# How an antibody Fv sits on a DUF2922 protein

The starting design is an antibody Fv that lies across a strand, a loop and a helix of its target, a DUF2922 domain-containing protein from Bacillaceae.

Target sequence: MTKRLELIFENEMGGNVTLTLDNPVYPANPVVISSAMDSIVAQNVFTSTGGEIKAKKAARIVDRTVEVIDI

Starting design: VH: QVQLVQSGAEVKKPGSSVKVSCKASGYTFTNYDMNWVRQAPGQGLEYLGIINPKYGITNYNEKFKGRVTITADKSTSTAYMELSSLRSEDTAVYYCARGPYTTKPSLDDGFVWGQGTMVTVSS VL: DVVMTQSPLSLPVTLGQPASISCRSSQSENSFLLFLLLYWFQQRPGQSPRRLIYQASKRYSGVPDRFSGSGSGTDFTLKISRVEAEDVGVYYCMQLLFSPPTFGQGTKLEIK

This is the structural model for those sequences.
């Protein structure tokens, strides 16, 4: 099973910018993640088609399960 | 003051199990993850696993999966690490380490380490 | 696993002189995020590890300001501006971004 961390930000045009990371440390620490996202916004190093990252919006762990069917 | 006090040194035979305790004080036990790390004599640090003591959620380094069990007792503010099927290469000092906080922003109170527990595995 | 490679492994330093320790990650994909969860610890002889730096560059409370961290991407550095006798010990970097968390092999700082 592979976990993925998604960090979701809002750009200047109100659109979403998602940064993704495979195989993150788990369980997730919401305080550490929130602080990390604040640092990303403050550094202002990302751009998107809708402008710079303006604000943090959400973070989530995505865990995808695959069941192989023998055919 | 934040303090992690571990159980005393142990001498074990190969094939047996050891359970090390880590009693926390000076903070709200359920607000922080608890990590376990070991250090073989003269060697570096090696990560074993973690528990979120509020919900009992654990995660283990795959190298030790199947042999390590991490638990927590909220009523005594104590975390435990049990390592089974001991081998001579498991001889090490075992540390508990409070991880970054989970419920409050405080950038300077992440990691705090216990004093260590020497586990010697000899035949 | 992500390998954290420290250099040098042994670091003799004259009292009062600067010291510098590097830490490099084997994982380049998404490494621009690594600084967010990059830690430094100090282990004095006979003691448990002690926290020094979080987020690659931020000092924990009670850590003297002669310690500083820097770096980005895969490359990080711990510096001691003026080494004191109490700084003798082994220094470890650790990454807490990728599972499992991993430590560098350690850098032994000694007074020559």
């Amino acid at each position: 099973m592979t976990k993925r961390l998604e960090l979701i930000f809002e750009n200047e045009m109100g659109g979403n910018v998602t940064l993704t990371l495979d195989n993150p440390v788990y369980p997730a620490n919401p305080v550490v993640i929130s602080s990390a996202m604040d640092s990303i916004v403050a550094q202002n190093v990302f751009t998107s088609t809708g402008g710079e990252i303006k604000a943090k919006k959400a973070a989530r762990i995505v865990d995808r399960t695959v069941e192989v069917i023998d055919i | 003051q934040v303090q992690l006090v571990q159980s005393g040194a142990e001498v074990k035979k190969p094939g047996s199990s050891v359970k090390v305790s880590c009693k926390a004080s000076g903070y709200t036990f359920t607000n922080y993850d608890m990590n376990w790390v070991r250090q073989a004599p003269g060697q570096g640090l090696e990560y074993l696993g973690i528990i979120n003591p509020k919900y009992g959620i654990t995660n283990y380094n795959e190298k030790f999966k199947g042999r390590v069990t991490i638990t927590a007792d909220k009523s005594t503010s104590t975390a435990y690490m049990e390592l089974s099927s001991l081998r001579s290469e498991d001889t090490a000092v075992y540390y508990c380490a409070r991880g970054p906080y989970t419920t409050k922003p405080s950038l300077d109170d992440g990691f705090v380490w216990g004093q260590g527990t020497m586990v010697t595995v000899s035949s | 696993d992500v390998v954290m490679t420290q250099s040098p492994l042994s670091l003799p330093v004259t009292l009062g002189q600067p010291a510098s320790i590097s830490c490099r990650s084997s994982q380049s994909e998404n490494s621009f995020l690594l600084f967010l969860l990059l830690y430094w610890f100090q282990q004095r002889p006979g003691q448990s590890p002690r926290r020094l730096i979080y987020q690659a560059s931020k000092r924990y409370s009670g850590v003297p300001d002669r310690f500083s961290g820097s770096g980005s991407g895969t490359d990080f550095t711990l510096k001691i501006s003026r080494v004191e006798a109490e700084d003798v010990g082994v220094y470890y970097c650790m990454q807490l971004l990728f599972s499992p968390p991993t430590f560098g092999q350690g850098t032994k700082l000694e007074i020559k």

Residues are numbered sequentially along each chain, and binder residues carry the label VH or VL. On the VL side, CDR-L1 reaches from target Leu21 on the strand to Val32, Ala36 and Ile40 on the helix, while CDR-L3 pairs with the loop's backbone at Asn23 and Val25. On the VH side, CDR-H2 covers target Tyr26 and Pro27, and CDR-H3 meets Asn29 and the beginning of the helix.

The structures and effects on binding described here are all computed estimates, and none has been measured. Each step tries one substitution on the working design, meaning the best design so far.

## Along the target's loop

Q: VH Asn59 rests against target Tyr26 and hydrogen-bonds to its backbone. Which way does isoleucine in place of Asn59 shift predicted affinity?

A: Downward, so asparagine stays. The variant cannot be placed reliably on the target, leaving its contacts unknown. Isoleucine's side chain cannot form hydrogen bonds, so losing the link to the target's backbone is a plausible cost.

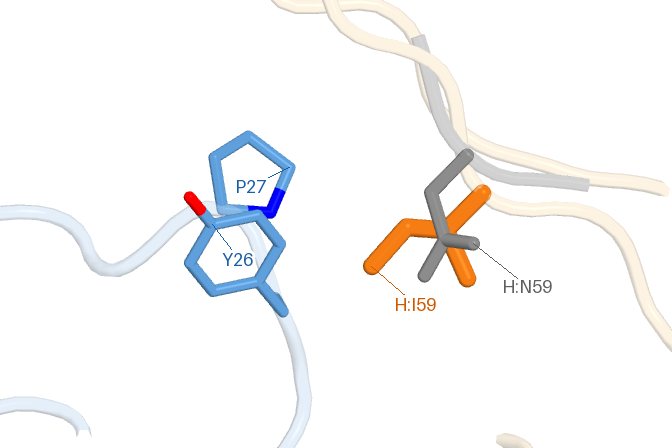
Isoleucine (orange) in place of VH Asn59 (gray), with target Tyr26 and Pro27 in blue. Throughout, dashed lines are the polar contacts of just the one model drawn; the text follows the consensus of the predictions, so the two can differ.

Q: VL Leu97 presses against target Leu21 and makes a backbone-to-backbone hydrogen bond with Val25. With phenylalanine in place of Leu97, does binding go down?

A: Yes, it is predicted to drop, and leucine is kept. The modelled arrangement is too uncertain to read, but a rigid aromatic ring may fit poorly where the smaller leucine sits.

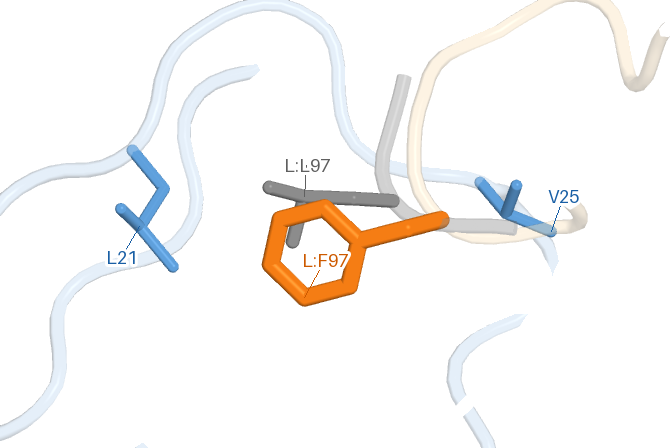
Phenylalanine in place of VL Leu97, beside target Leu21 and Val25.

Q: VH Tyr101 touches target Val31, and its backbone hydrogen-bonds to Asn29. Is phenylalanine in place of Tyr101 a gain or a loss for binding?

A: Seemingly a loss, going by the prediction, so it is set aside. Only a hydroxyl group is removed, and with no dependable structure for the variant, the reason remains open.

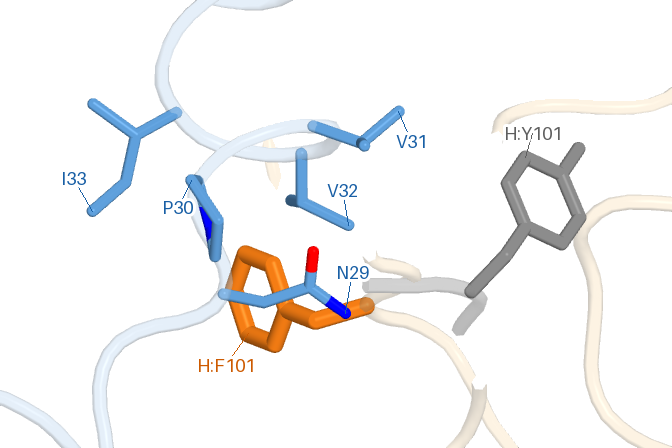
Phenylalanine in place of VH Tyr101, overlaid on the earlier design's pose near target Asn29 through Ile33.

## CDR-L1, CDR-H3 and the helix

Q: VL Phe35 only grazes target Gln43. Suppose the binder has arginine in place of Phe35. What happens to binding?

A: It is expected to improve, and VL Arg35 joins the working design. Arginine also just brushes Gln43, though elsewhere a close approach between the negative charges of VL Glu29 and target Asp22 disappears. That relief may help, as may having a polar side chain where a ring finds little to lean on.

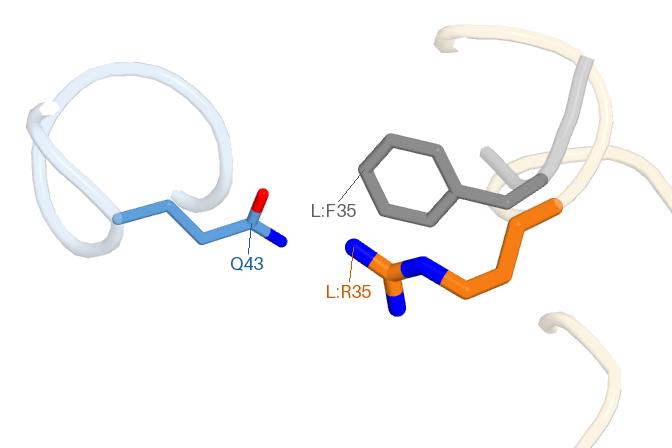
Arginine in place of VL Phe35, near target Gln43.

Q: In the working design, VH Tyr101 now makes only glancing contact with target Asn29 and Val31. In which direction does tryptophan in place of Tyr101 move affinity?

A: Downward; predicted affinity falls, and the substitution is dropped. The backbone of Trp101 does hydrogen-bond to target Asn29, so the contacts do not explain the loss. The bulkier ring may be awkward for CDR-H3 to accommodate.

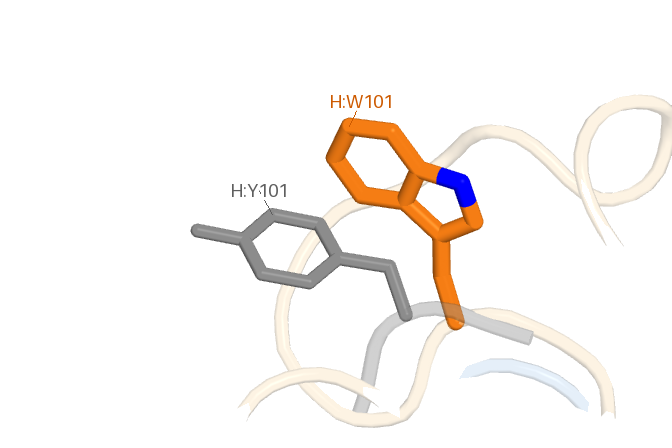
Tryptophan in place of VH Tyr101, with no target residue near enough to be drawn.

Q: VL Leu37 sits against Val32 on the target's helix. If we put phenylalanine in place of Leu37, does binding go down?

A: No, predicted binding goes up, and VL Phe37 is carried forward. The ring keeps the contact with target Val32 and also reaches Ile33 and Ala36. These form a hydrophobic patch on one face of the helix, which the larger side chain probably covers more fully.

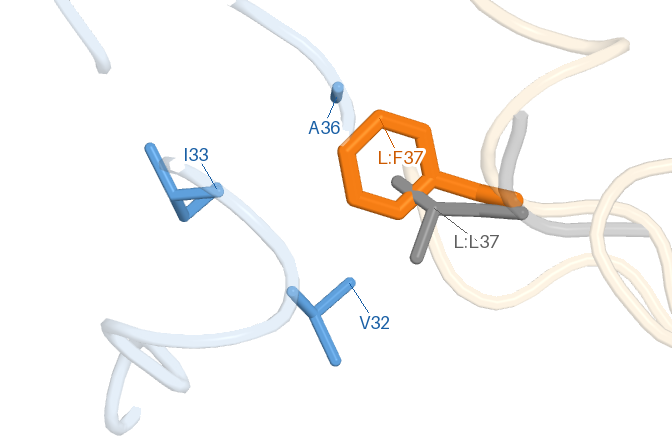
Phenylalanine in place of VL Leu37, with target Val32, Ile33 and Ala36.

## CDR-H2 and CDR-L3 against the loop

Q: VH Ile57 lies against target Tyr26 and Pro27. Does leucine in place of Ile57 count as a gain or a loss?

A: Seemingly neither; predicted binding is about the same, and isoleucine stays. Leucine touches only Pro27, while the backbone of VH Tyr101 regains its hydrogen bond to target Asn29. These small changes may offset each other.

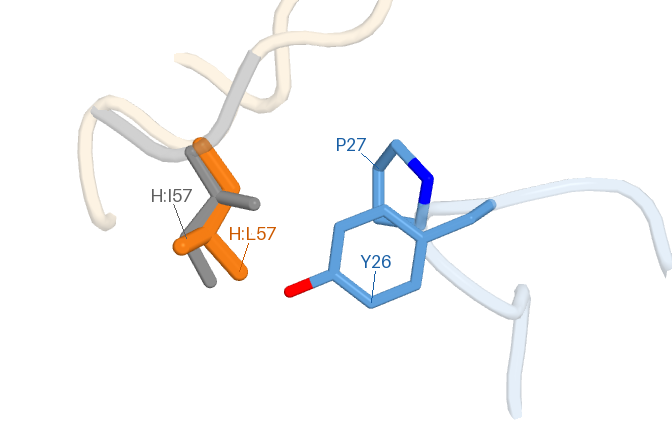
Leucine in place of VH Ile57, beside target Tyr26 and Pro27.

Q: VL Ser99 nestles against target Asn23, held by backbone hydrogen bonds. Suppose we introduce arginine in place of Ser99. What becomes of binding?

A: It is predicted to weaken sharply, so serine remains. No trustworthy pose emerges for this variant. Arginine's length or positive charge may be hard to accommodate where the backbones come so close.

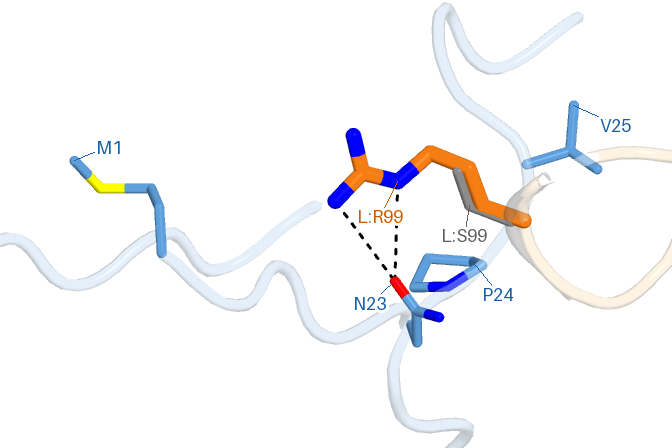
Arginine in place of VL Ser99, with target Met1, Asn23, Pro24 and Val25.

Q: VL Leu97 still contacts target Leu21 and pairs with the backbone of Val25. Which way does tyrosine in place of Leu97 shift affinity?

A: Steeply downward in the prediction, and leucine stays. Tyrosine preserves those contacts, but VL Asn30 loses touch with target Leu21, and VL Phe37 with target Ile33. Together with the result for phenylalanine here, this suggests that an aromatic ring is too bulky and disturbs the surrounding fit.

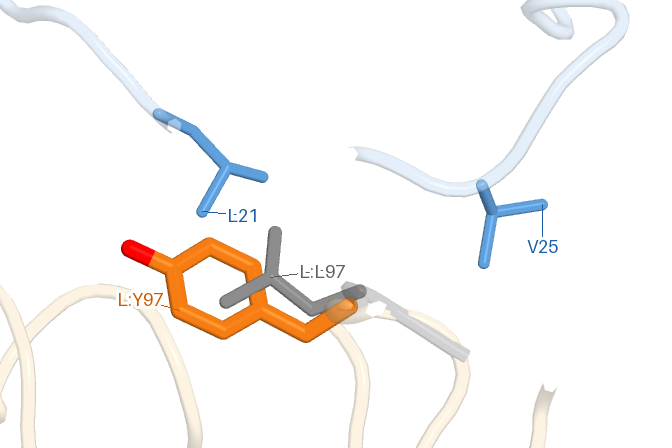
Tyrosine in place of VL Leu97, next to target Leu21 and Val25.

## CDR-H3 at the helix's start, CDR-L1 on the strand

Q: VH Pro100 touches target Val32, and its backbone hydrogen-bonds to Asn29. With methionine in place of Pro100, does binding drop?

A: No, computed binding holds steady, and the working design keeps proline. Methionine makes the same contacts, which suggests that they do not depend on proline's rigid ring.

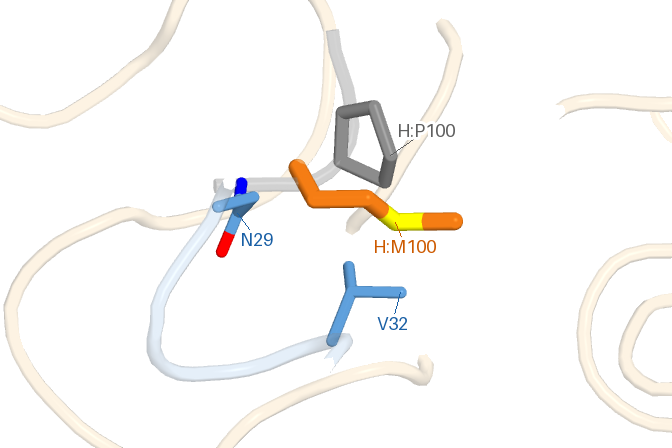
Methionine in place of VH Pro100, with target Asn29 and Val32.

Q: VH Lys104 scarcely reaches target Val31. Is leucine in place of Lys104 a gain or a loss for binding?

A: The prediction is a wash, so lysine stays. Leucine is likewise at the edge of contact with Val31, probably too far out for its hydrophobic surface to help.

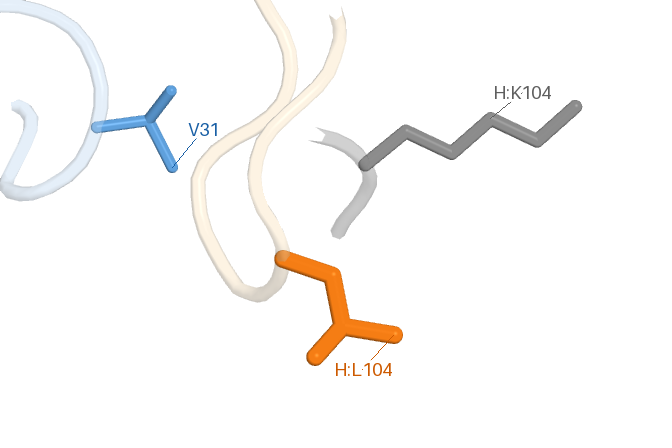
Leucine in place of VH Lys104, near target Val31.

Q: VL Asn30 leans on Leu21 in the target's strand. Suppose there is serine in place of Asn30. How does binding respond?

A: Little change is expected, and asparagine is retained. Serine still meets Leu21, so the amide group appears dispensable here.

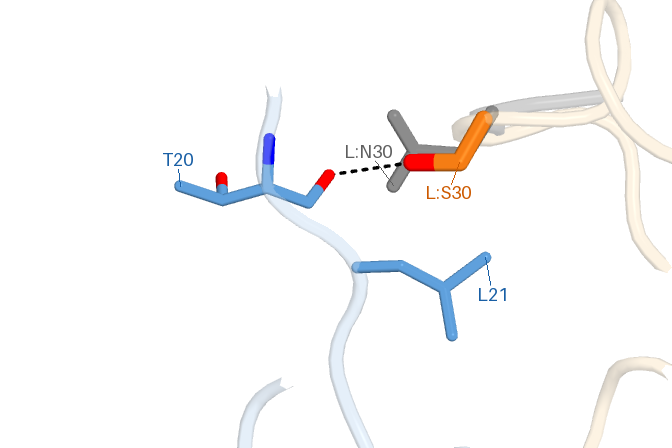
Serine in place of VL Asn30, beside target Thr20 and Leu21.

Q: At this step, VH Tyr101 rests against target Asn29. In which direction does serine in place of Tyr101 move affinity?

A: Upward; predicted affinity rises, and VH Ser101 enters the working design. Its backbone hydrogen-bonds to target Asn29, but so does tryptophan's, so that bond alone cannot explain the gain. A small polar side chain may let CDR-H3 settle more comfortably than any of the aromatic rings tried.

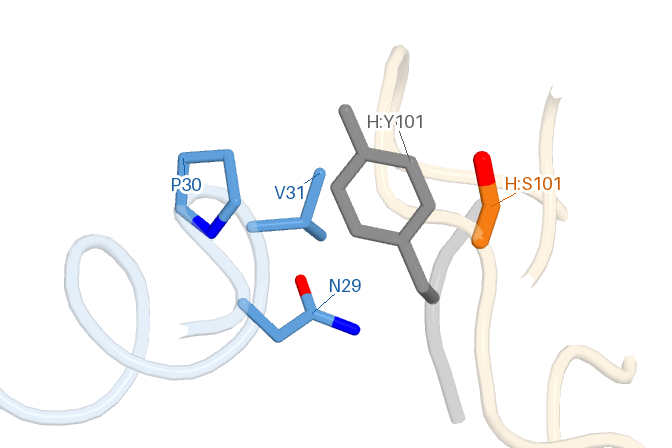
Serine in place of VH Tyr101, with target Asn29, Pro30 and Val31.

Q: VL Phe32 contacts target Leu19 and Phe46. If we put valine in place of Phe32, does binding go down?

A: No, it is predicted to hold, and phenylalanine stays. Valine gives up Leu19 but still reaches Phe46, so a smaller hydrophobic group seems sufficient.

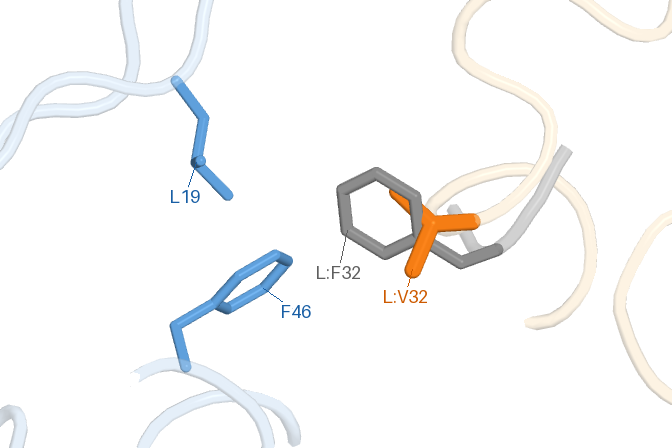
Valine in place of VL Phe32, near target Leu19 and Phe46.

## Around target Leu21, Asn23 and Asn29

Q: VL Ser99 still sits against target Asn23 with its backbone hydrogen bonds intact. Is aspartate in place of Ser99 a gain or a loss?

A: Seemingly neither for modelled binding, so serine is kept. Aspartate preserves the same bonds and packing. Set beside arginine, it suggests that this position accepts a short side chain, even a negatively charged one.

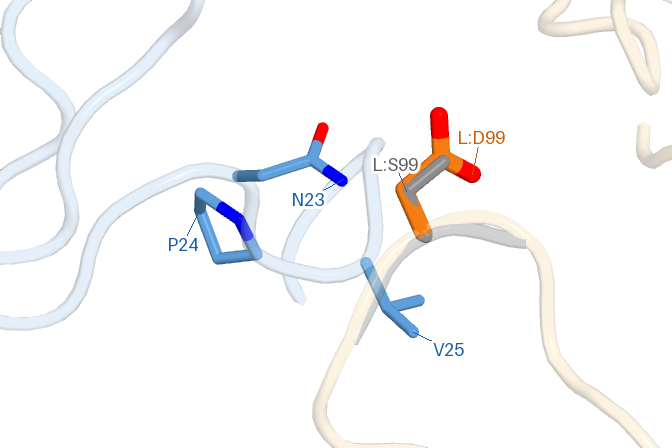
Aspartate in place of VL Ser99, with target Asn23, Pro24 and Val25.

Q: VL Phe98 lies on target Leu21. Suppose the binder carries alanine in place of Phe98. What happens to binding?

A: Probably very little, by the prediction, and the working design is unchanged. Alanine only skims target Asn23, Pro24 and Val25, and VL Asn30 also leaves Leu21. VL Glu29 may compensate: it now contacts target Leu21 and hydrogen-bonds to the backbone of Asp22, although this brings their negative charges close again.

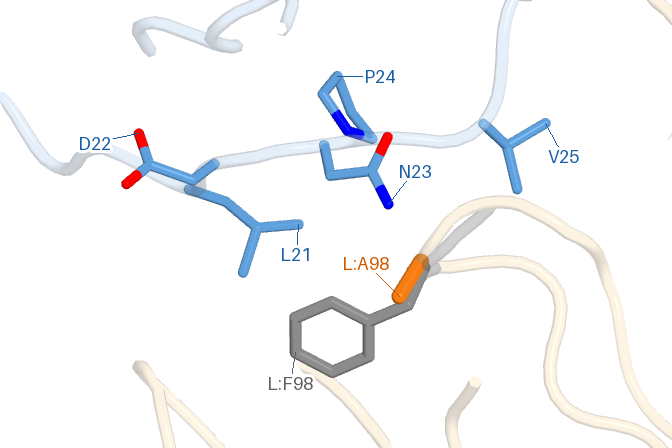
Alanine in place of VL Phe98, alongside target Leu21 through Val25.

Q: VL Asn30 touches target Leu21 in the working design. Which way does phenylalanine in place of Asn30 shift affinity?

A: Neither way; predicted affinity is about the same, so asparagine stays. The ring meets target Thr20 as well as Leu21. With serine also neutral, side-chain size seems to matter little here.

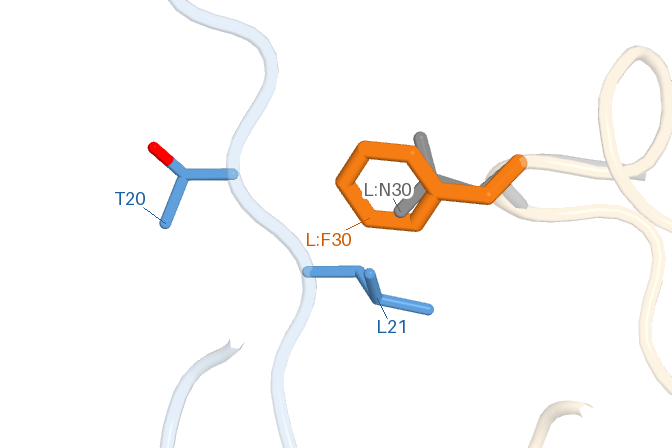
Phenylalanine in place of VL Asn30, beside target Thr20 and Leu21.

Q: VH Thr102 rests on target Asn29. With valine in place of Thr102, does binding fall?

A: No, computed binding stays level, and threonine remains. Valine has nearly the same shape and makes the same contact, so threonine's hydroxyl probably adds little.

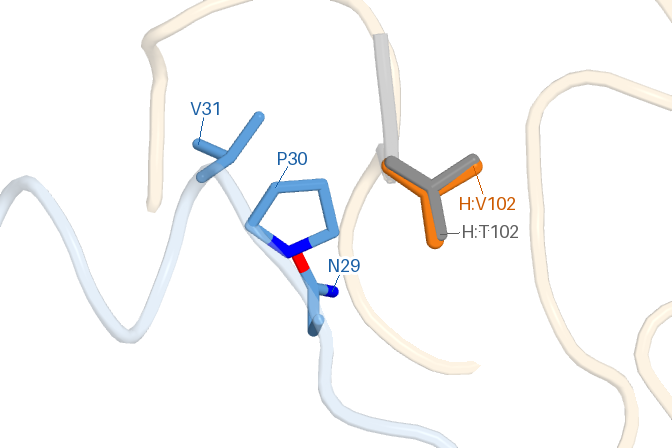
Valine in place of VH Thr102, with target Asn29, Pro30 and Val31.

## The whole interface

The best design overall carries arginine in place of VL Phe35, phenylalanine in place of VL Leu37 and serine in place of VH Tyr101. It is predicted to bind far better than the start, and its interface is modelled with confidence. In this complex, VL Arg35 hydrogen-bonds to target Gln43, and VL Gln55 to target Ser35 and Ser39.

Final design: VH: QVQLVQSGAEVKKPGSSVKVSCKASGYTFTNYDMNWVRQAPGQGLEYLGIINPKYGITNYNEKFKGRVTITADKSTSTAYMELSSLRSEDTAVYYCARGPSTTKPSLDDGFVWGQGTMVTVSS VL: DVVMTQSPLSLPVTLGQPASISCRSSQSENSFLLRLFLYWFQQRPGQSPRRLIYQASKRYSGVPDRFSGSGSGTDFTLKISRVEAEDVGVYYCMQLLFSPPTFGQGTKLEIK

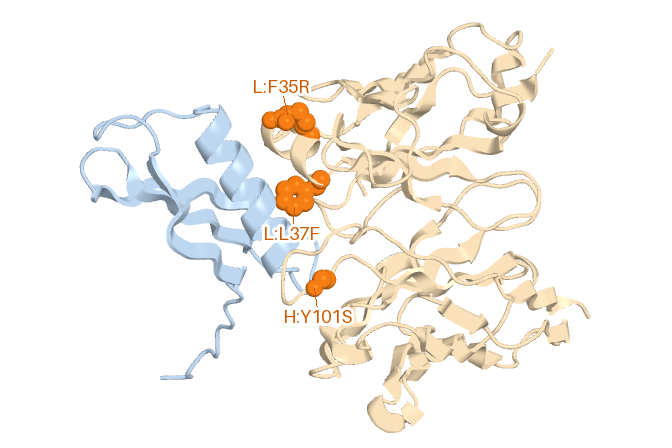
The final complex, with the target in pale blue, the binder in pale orange and the side chains that differ from the start as orange spheres.

Along the target's helix, the predictions favor phenylalanine at VL 37 to cover Val32, Ile33 and Ala36, and a polar arginine at VL 35 beside Gln43. Along the target's loop, they favor modest side chains at positions that hydrogen-bond through or to a backbone. That means leucine at VL 97 by Leu21 and Val25, serine or aspartate at VL 99 by Asn23, asparagine at VH 59 by Tyr26, and serine at VH 101 by Asn29.

The predictions are indifferent to the individual substitutions tried at VH 57, 100, 102 and 104 and at VL 30, 32 and 98. They argue against aromatic rings at VL 97 and VH 101, arginine at VL 99, and trading the hydrogen-bonding amide at VH 59 for isoleucine.